# Antibody substitutions against a DUF6471 domain-containing protein

The target was a DUF6471 domain-containing protein from Pseudomonadota.

Target sequence: MPTQTEWEMKAANLLKAELKRQGVTYAQLAECIGDKEVNVRNKLSRGKFSAAFFIQSLTAIGASTVHLG

Starting antibody Fv, numbered sequentially along each chain: VH: EVQLVESGGGVVQPGGSLRLSCVASGFTFSDYHMNWVRQAPGKGLEWVAFVWRDGSNKYYAESVRGRFTISRDDSKNTVFLQMDSLRPEDTAIYYCAKALSLEGVELGPFQFDHWGQGTLVTVSS VL: QSALTQPASVSGSPGQSITISCTGTSSDVENLLGVSWYRQHPGEAPKAIIFDVSRRASGISNRFSGSKFGNTASLTISGLQAEDEADYYCAAAVNIRRLLFGGGTKVTVL

Here is the predicted structure of the unmutated complex.
Amino acid sequence: MPTQTEWEMKAANLLKAELKRQGVTYAQLAECIGDKEVNVRNKLSRGKFSAAFFIQSLTAIGASTVHLG
Amino acid sequence: EVQLVESGGGVVQPGGSLRLSCVASGFTFSDYHMNWVRQAPGKGLEWVAFVWRDGSNKYYAESVRGRFTISRDDSKNTVFLQMDSLRPEDTAIYYCAKALSLEGVELGPFQFDHWGQGTLVTVSS
Amino acid sequence: QSALTQPASVSGSPGQSITISCTGTSSDVENLLGVSWYRQHPGEAPKAIIFDVSRRASGISNRFSGSKFGNTASLTISGLQAEDEADYYCAAAVNIRRLLFGGGTKVTVL
């Protein structure tokens, strides 16, 4: 069974991969969602963010699907 | 005191090219994203193109992608729209628009706090 | 193809309140990301009224207010005055790469 930390990093890695595929920097994502770049960097480094942040971020950068497998 | 002054409009035949310029003053140009928005005669507003404040990302409406190129020269406080392969449906007043850049605002790059007075582009045979 | 739907026209008498709707009718715009509103008097450039659903632009009277519920954003003009007669456009982002405008609403002051 994955630990809570392992689940959190999986979520962060999914969003990081999508940002890379879309060519979107952390600074650009921050401006899209009305956050600060340092907050985005911290959330993605630690994997500690809400489902709302995750959905908002994916929506803002134009991702319609996420593959968990 | 924010001012945006567009120029470069005119009459051109289909297939022709024009280059629009928008000279900015009254703010630190390099801190802000810039957009072009057009309005065909008697019609509504249509977003055309976007350039990130550092020039890194550029986005276009599907109707102009591959034909128009947005760029900026921060040393001249100017944003440009190079329009190639012009079509009659490109006939419009073209406005440049300064993006809102504030923390805590969703999609601030697409919210426009200042607009120029526009420059008319007419494409006719 | 997807567009933000606005009524073509809205009218009111001086002193009344009117509301202009802006409805995102497709999945591309139903979230109404970063809704903004612009006013355009005849022969003039657009001018910002409302940012981010409800934040008034600098210099805009508190007679103008914005709200959002579900897939519909609203601009309300209270205390209607003659200078409010203009075209009004909403805008919302599909995402970082694409912005859409509503078709515009002509406001007439009777």
């Amino acid at each position: 069974m994955p630990t809570q930390t392992e689940w959190e990093m999986k979520a962060a890695n999914l969003l990081k991969a999508e940002l890379k595929r879309q060519g979107v920097t952390y600074a650009q994502l921050a401006e899209c969602i009305g956050d600060k770049e340092v907050n985005v960097r911290n959330k993605l480094s630690r994997g500690k963010f809400s489902a709302a942040f995750f959905i908002q971020s994916l929506t803002a950068i134009g991702a319609s699907t996420v593959h968990l497998g | 005191e924010v001012q945006l002054v567009e120029s470069g409009g005119g009459v051109v035949q289909p297939g022709g090219s024009l280059r629009l310029s928008c000279v900015a003053s009254g703010f630190t140009f390099s801190d802000y994203h810039m957009n072009w928005v057009r309005q065909a005669p008697g019609k509504g507003l249509e977003w055309v193109a976007f350039v990130w404040r550092d020039g890194s990302n550029k986005y276009y409406a599907e109707s102009v992608r591959g034909r128009f190129t947005i760029s900026r020269d921060d040393s001249k406080n100017t944003v440009f729209l190079q329009m190639d392969s012009l079509r009659p449906e490109d006939t419009a007043i073209y406005y440049c628009a300064k993006a809102l850049s504030l923390e805590g605002v969703e999609l601030g790059p697409f919210q426009f706090d200042h607009w120029g007075q526009g420059t008319l582009v007419t494409v006719s045979s | 193809q997807s567009a933000l739907t606005q009524p073509a026209s809205v009218s009111g008498s001086p002193g009344q309140s009117i509301t202009i709707s802006c409805t995102g009718t497709s999945s591309d715009v139903e979230n109404l990301l970063g809704v903004s509103w612009y006013r355009q008097h005849p022969g003039e450039a657009p001018k910002a009224i409302i940012f981010d659903v409800s934040r008034r632009a600098s210099g805009i009277s508190n007679r103008f207010s914005g709200s959002k519920f579900g897939n519909t954003a609203s601009l309300t003009i209270s205390g209607l005055q003659a200078e409010d007669e203009a075209d009004y456009y909403c805008a919302a982002a599909v995402n970082i790469r694409r912005l859409l405008f509503g078709g515009g609403t002509k406001v007439t002051v009777l």

All structures and outcomes here were computed, and none was measured at the bench.

## CDR-L3 and CDR-H3 around target C32

The first trial, light-chain I96M, gave a large predicted loss against the starting design. In CDR-L3, I96 had rested against target C32 and I61 and formed a backbone hydrogen bond with target A60. With the longer, more flexible methionine, the complex could not be modelled reliably, so there were no new contacts to explain the result. The starting design remained the current lead.

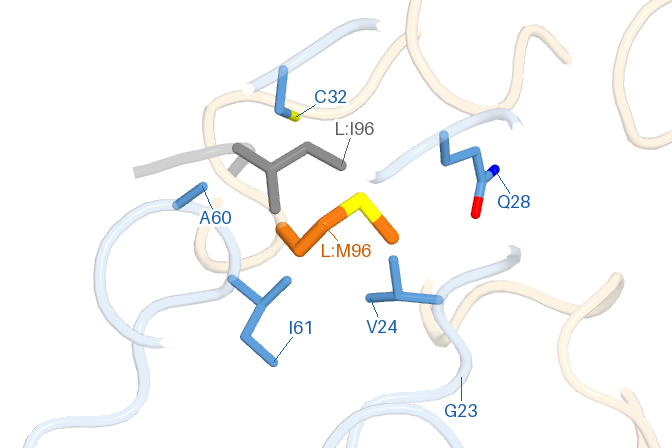
Light-chain I96M near target V24, C32, A60 and I61, with the old side chain in gray, the new one in orange and target residues in blue. These views use one predicted model apiece and draw its polar contacts as dashes; only those that persist from model to model count as bonds in the text.

Heavy-chain E106P+L107M was computed to be favorable and became the current lead. In CDR-H3, E106 had hydrogen-bonded to target Q56, whereas proline lay against target I33 and G34. M107 kept the leucine's packing and backbone hydrogen bond with target C32. Nonpolar contact and a stiffer loop may have outweighed the lost polar bond, though neither substitution could be credited individually.

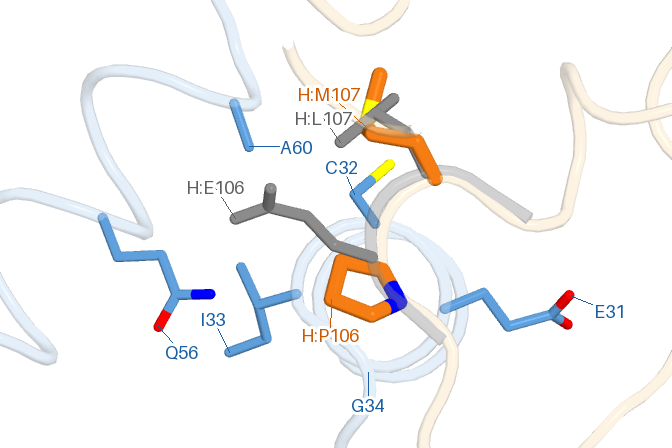
Heavy-chain E106P+L107M with target C32, I33, G34 and Q56.

Light-chain I96M, now made on that new lead, was predicted to bind more tightly and was carried forward. Methionine preserved the contacts with target C32 and I61 and the backbone bond to target A60, while adding packing against target V24 and A60. It plausibly filled this hydrophobic patch more fully. Since the same substitution had been strongly unfavorable before, its value evidently depended on the changed CDR-H3, which shared target C32 with it.

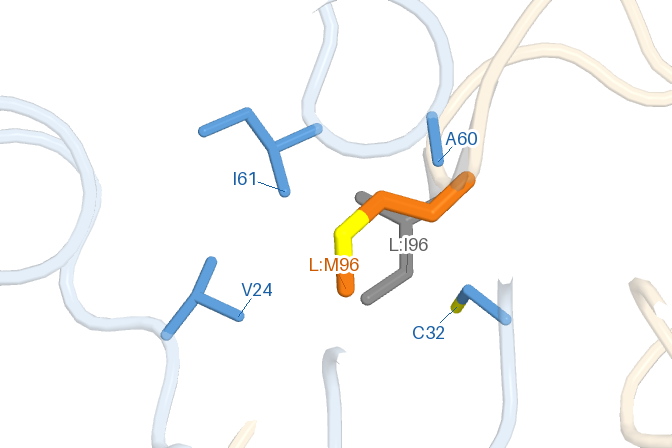
Light-chain I96M among target V24, C32, A60 and I61.

Heavy-chain G104I+light-chain N95T was expected to hurt and was dropped. In CDR-H3, G104 had only grazed target G34, and isoleucine found no lasting partner. In CDR-L3, threonine touched target I61 and G62 where asparagine had touched A60 and G62. Light-chain L33 and M96 picked up target T59 and Q28, respectively, but heavy-chain N57 lost a hydrogen bond to the target G23 backbone. Replacing glycine may have strained the loop, although either substitution could have been responsible.

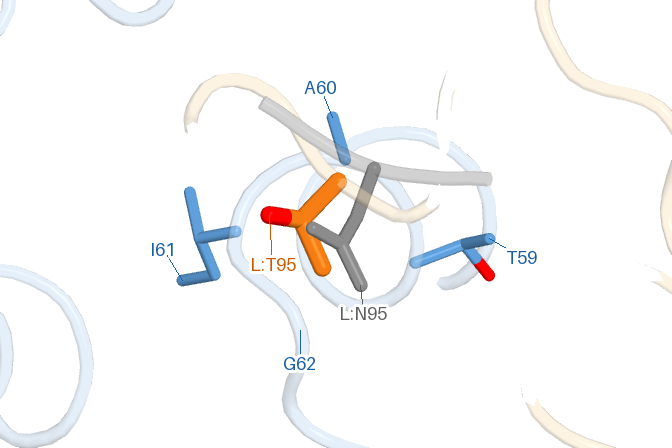
Light-chain N95T beside target T59, A60, I61 and G62.

Heavy-chain P109F produced a predicted gain and joined the current lead. This CDR-H3 proline had contacted target E31, and the larger phenylalanine ring covered both E31 and C32. Heavy-chain E103 also formed a salt bridge with target K36, while heavy-chain S56 and N57 lost hydrogen bonds to target Q28 and the G23 backbone, respectively. Broader coverage of the helix and the new charge pair probably more than compensated.

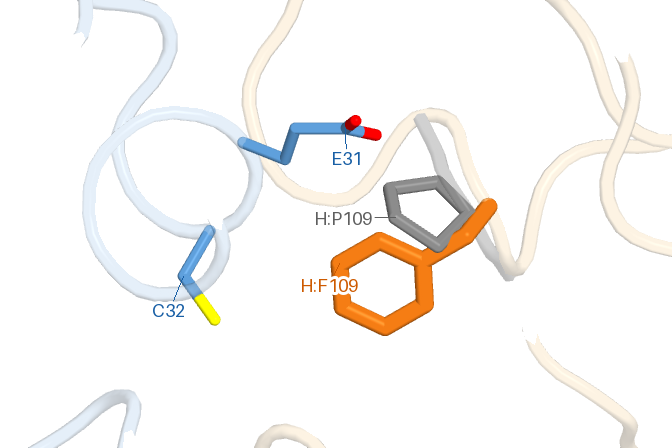
Heavy-chain P109F against target E31 and C32.

## CDR-H2 and the periphery

Heavy-chain N57D was computed to be neutral and was not adopted. Both asparagine and aspartate at this CDR-H2 position hydrogen-bonded to target Q28. A glutamine amide can donate a hydrogen bond to either, which may be why the added charge mattered little.

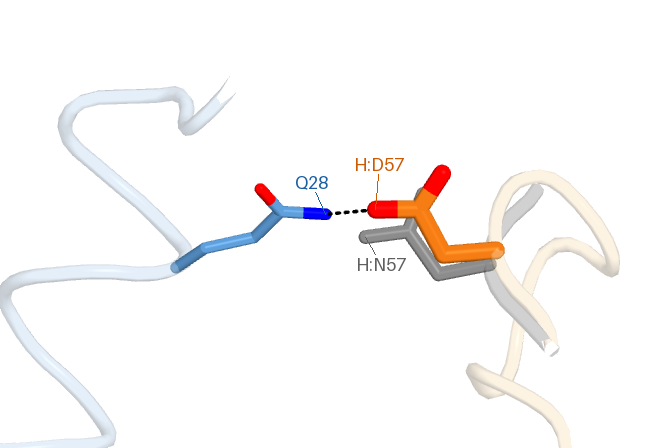
Heavy-chain N57D next to target Q28.

Heavy-chain L100I+light-chain E30G left predicted binding about the same, so the lead stood. Neither position, in CDR-H3 and CDR-L1 respectively, engaged the target consistently before or after. Elsewhere, light-chain N31 gained contact with target T59, and light-chain L33 and M96 with target A60. Heavy-chain P106 lost target G34, and heavy-chain M107 lost target A60. These shifts appeared to cancel out.

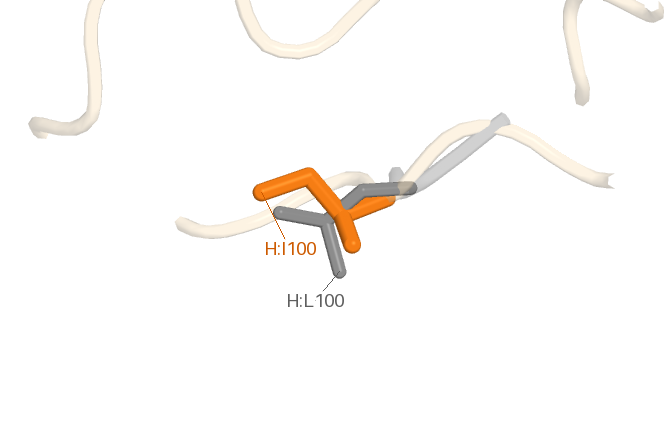
Heavy-chain L100I, with no target residue near enough to draw.

Light-chain E30G alone also brought no predicted change and was set aside. Position 30 stayed clear of the target, yet the same contacts shifted at light-chain N31 and L33 and at heavy-chain P106 and M107. That suggested the glycine had driven most of the previous rearrangement, perhaps by loosening CDR-L1.

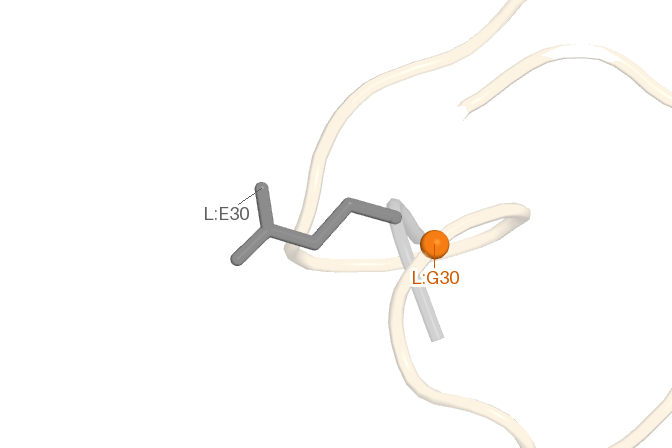
Light-chain E30G, with no target residue within drawing range.

## CDR-H3 near target K36 and E31

Heavy-chain E103P was computed to be strongly unfavorable and was discarded. Glutamate had lain against target K36 and formed a salt bridge with it, while proline made no persistent contact. Heavy-chain M107 also lost its backbone bond to target E31, and light-chain R97 its hydrogen bonds to target Q22. Such widespread changes suggested that proline had distorted the loop as well as removing a charge.

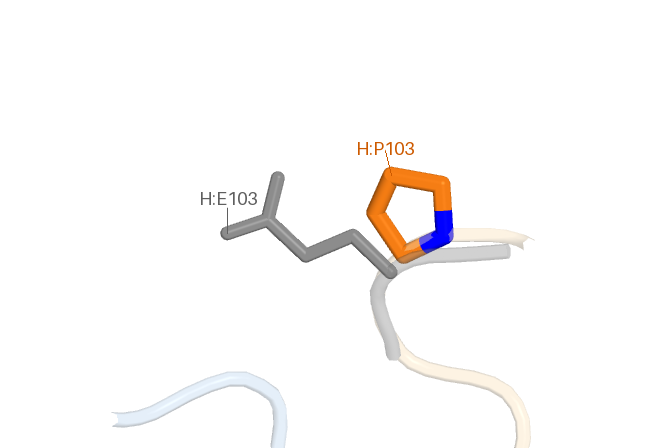
Heavy-chain E103P, with the old binder overlaid on the new pose and no target residue close enough to show.

Heavy-chain G108H gave a large predicted loss and was not kept. Glycine had only brushed target E31, and histidine had no stable partner, so direct contacts did not explain the drop. Sitting between the contacting heavy-chain residues M107 and F109, this position may have needed glycine's small size or backbone freedom.

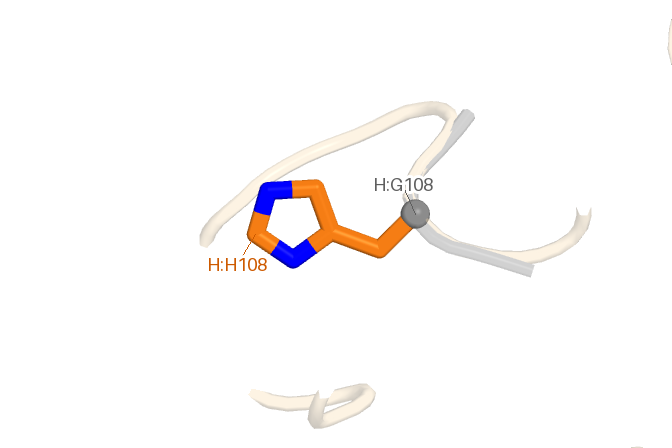
Heavy-chain G108H, with the old binder superimposed on the new pose and no target residue near enough to draw.

## Heavy-chain loops around target Q28 and E31

Heavy-chain H33S was expected to make little difference, and the lead was unchanged. In CDR-H1, histidine had hydrogen-bonded to target E31, while the shorter serine no longer held any contact. The bond seemed dispensable, possibly because heavy-chain R53 already supplied a salt bridge to that glutamate.

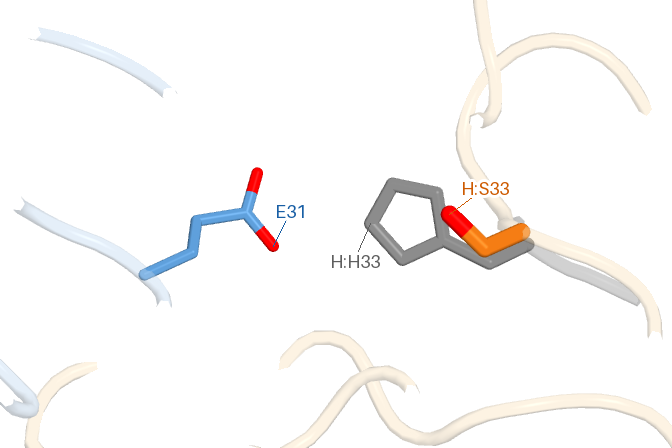
Heavy-chain H33S near target E31.

Heavy-chain W52H+S56N was computed to be roughly neutral and was not carried forward. In CDR-H2, tryptophan had covered target Q28 and E31, whereas histidine just skimmed E31. S56 had marginal contact with target Q28, and asparagine had none that lasted. Also lost were the heavy-chain N57 bond to target Q28, the heavy-chain E103 salt bridge to target K36 and the light-chain R97 bond to the target Q22 backbone. The contacts did not explain why this cost so little.

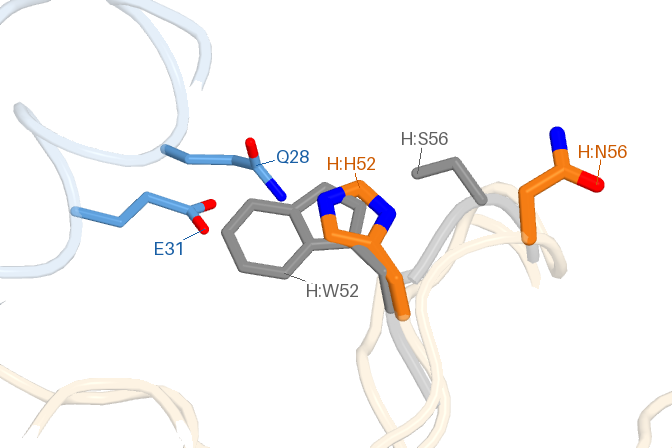
Heavy-chain W52H+S56N with target Q28 and E31.

Heavy-chain L100I on its own showed neither a predicted gain nor a loss and was left out. Neither isomer maintained contact with the target, consistent with a tolerant position away from the interface. Light-chain R97 again lost its bond to the target Q22 backbone without an evident penalty.

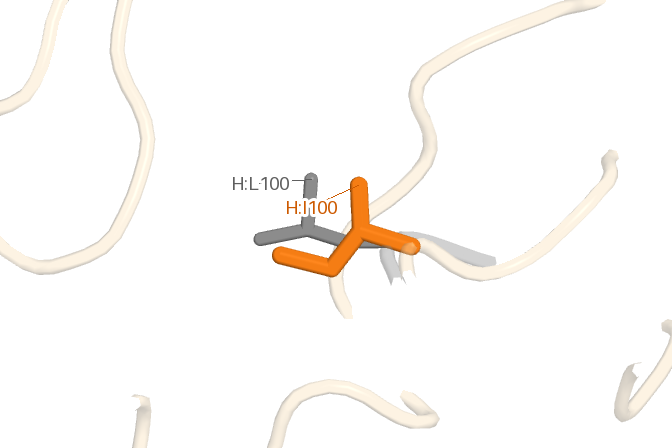
Heavy-chain L100I, with no target residue close enough to appear.

Heavy-chain H33F was predicted to bind about as tightly as the current lead, which was retained. Phenylalanine replaced histidine's hydrogen bond to target E31 with packing against the same residue. Together with the serine result, this suggested that the position had no strong preference for size or polarity.

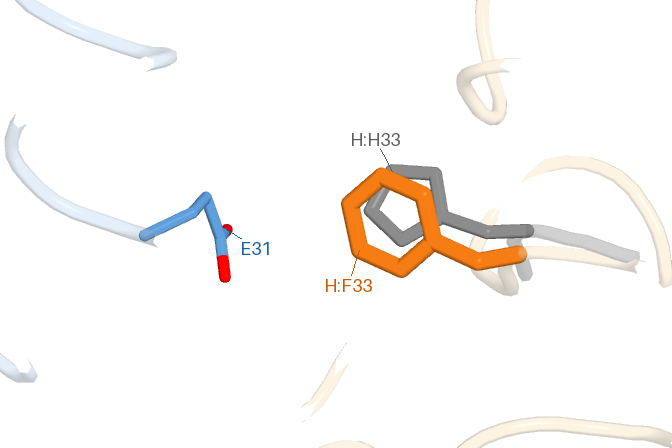
Heavy-chain H33F alongside target E31.

## Contacts with target Q22, Q28 and I33

Light-chain R97L was predicted to bind far more weakly and was rejected. This CDR-L3 arginine had hydrogen-bonded to the target Q22 side chain and to the backbones of target Q22 and I61. Leucine, with no side-chain donors, did not stay in contact. A restored bond from heavy-chain S56 to target Q28 and packing of light-chain N95 against target A60 did not compensate. Arginine's reach and donor groups probably anchored this end of the interface.

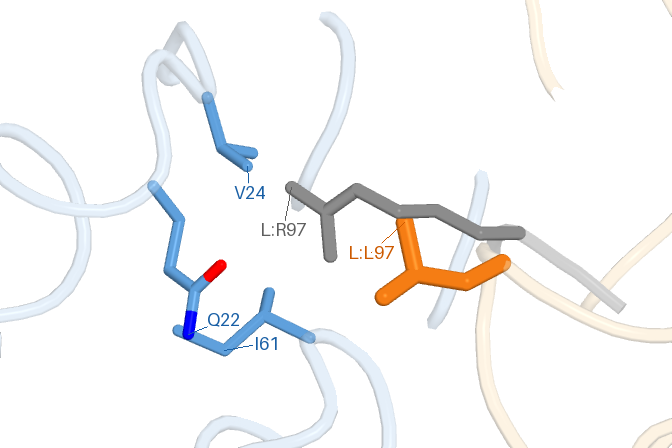
Light-chain R97L with target Q22, V24 and I61.

Heavy-chain W52L was computed to be unfavorable and was not adopted. Tryptophan's broad contact with target Q28 and E31 shrank to a light touch on Q28. The heavy-chain N57 bond to target Q28 and the light-chain R97 bond to the target Q22 backbone disappeared too, but both had also gone in the neutral W52H+S56N trial. A flat aromatic ring may suit this spot better than a branched aliphatic group, although the accompanying S56N clouded that comparison.

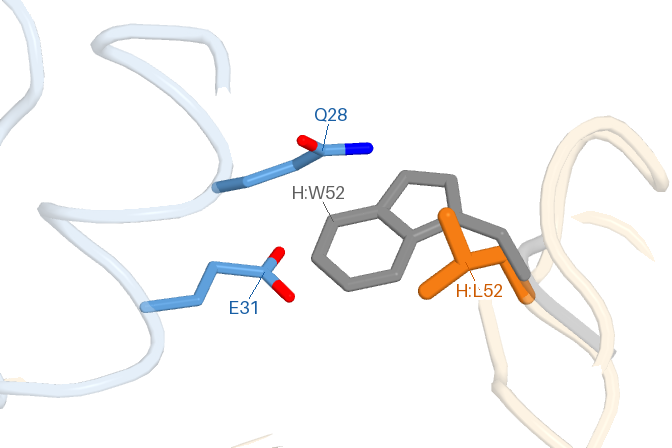
Heavy-chain W52L near target Q28 and E31.

Heavy-chain P106Q left predicted binding essentially level, and proline was kept. Glutamine held the contact with target I33 but gave up G34. This suggested that neither proline's rigidity nor its contact with target G34 was essential in this background.

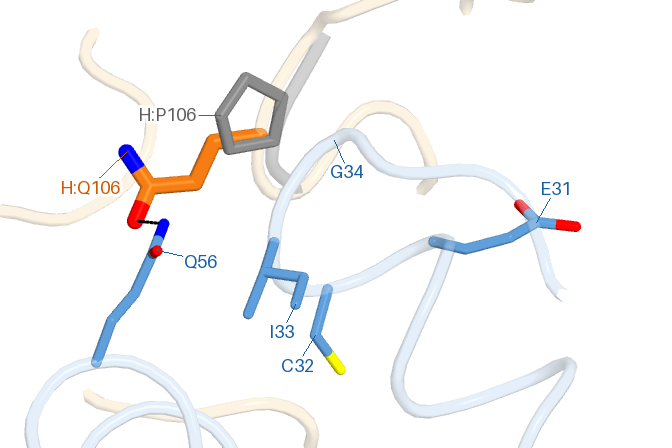
Heavy-chain P106Q with target C32, I33, G34 and Q56.

## The whole interface

The best design overall carried heavy-chain E106P+L107M+P109F and light-chain I96M. It showed a large predicted gain over the start, with a confidently modelled interface.

Final sequences: VH: EVQLVESGGGVVQPGGSLRLSCVASGFTFSDYHMNWVRQAPGKGLEWVAFVWRDGSNKYYAESVRGRFTISRDDSKNTVFLQMDSLRPEDTAIYYCAKALSLEGVPMGFFQFDHWGQGTLVTVSS VL: QSALTQPASVSGSPGQSITISCTGTSSDVENLLGVSWYRQHPGEAPKAIIFDVSRRASGISNRFSGSKFGNTASLTISGLQAEDEADYYCAAAVNMRRLLFGGGTKVTVL

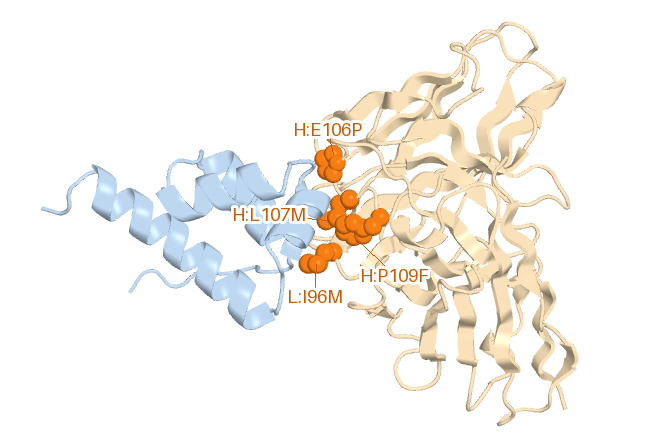
The final complex, with the target in pale blue, the binder in pale orange and side chains that differ from the start as orange spheres.

The predictions favored generous nonpolar packing around target C32. Heavy-chain M107 and F109 approached it from CDR-H3, while light-chain M96 also reached target V24 and I61, though that methionine helped only after heavy-chain E106P+L107M. Backbone hydrogen bonds from heavy-chain M107 to target E31 and C32, and from light-chain M96 to target A60, accompanied this core.

Around it, the predictions favored a long hydrogen-bond donor at light-chain 97, facing target Q22 and I61, and an aromatic ring at heavy-chain 52, over target Q28 and E31. They also supported keeping glutamate at heavy-chain 103, opposite target K36, and glycine at heavy-chain 108. Heavy-chain R53 paired with target E31 but was never varied. Heavy-chain 33, 57, 100 and 106 and light-chain 30 tolerated the alternatives tried.

The substitutions to avoid, by these predictions, were proline at heavy-chain 103, histidine at heavy-chain 108, leucine at light-chain 97 or heavy-chain 52, and the combination heavy-chain G104I+light-chain N95T.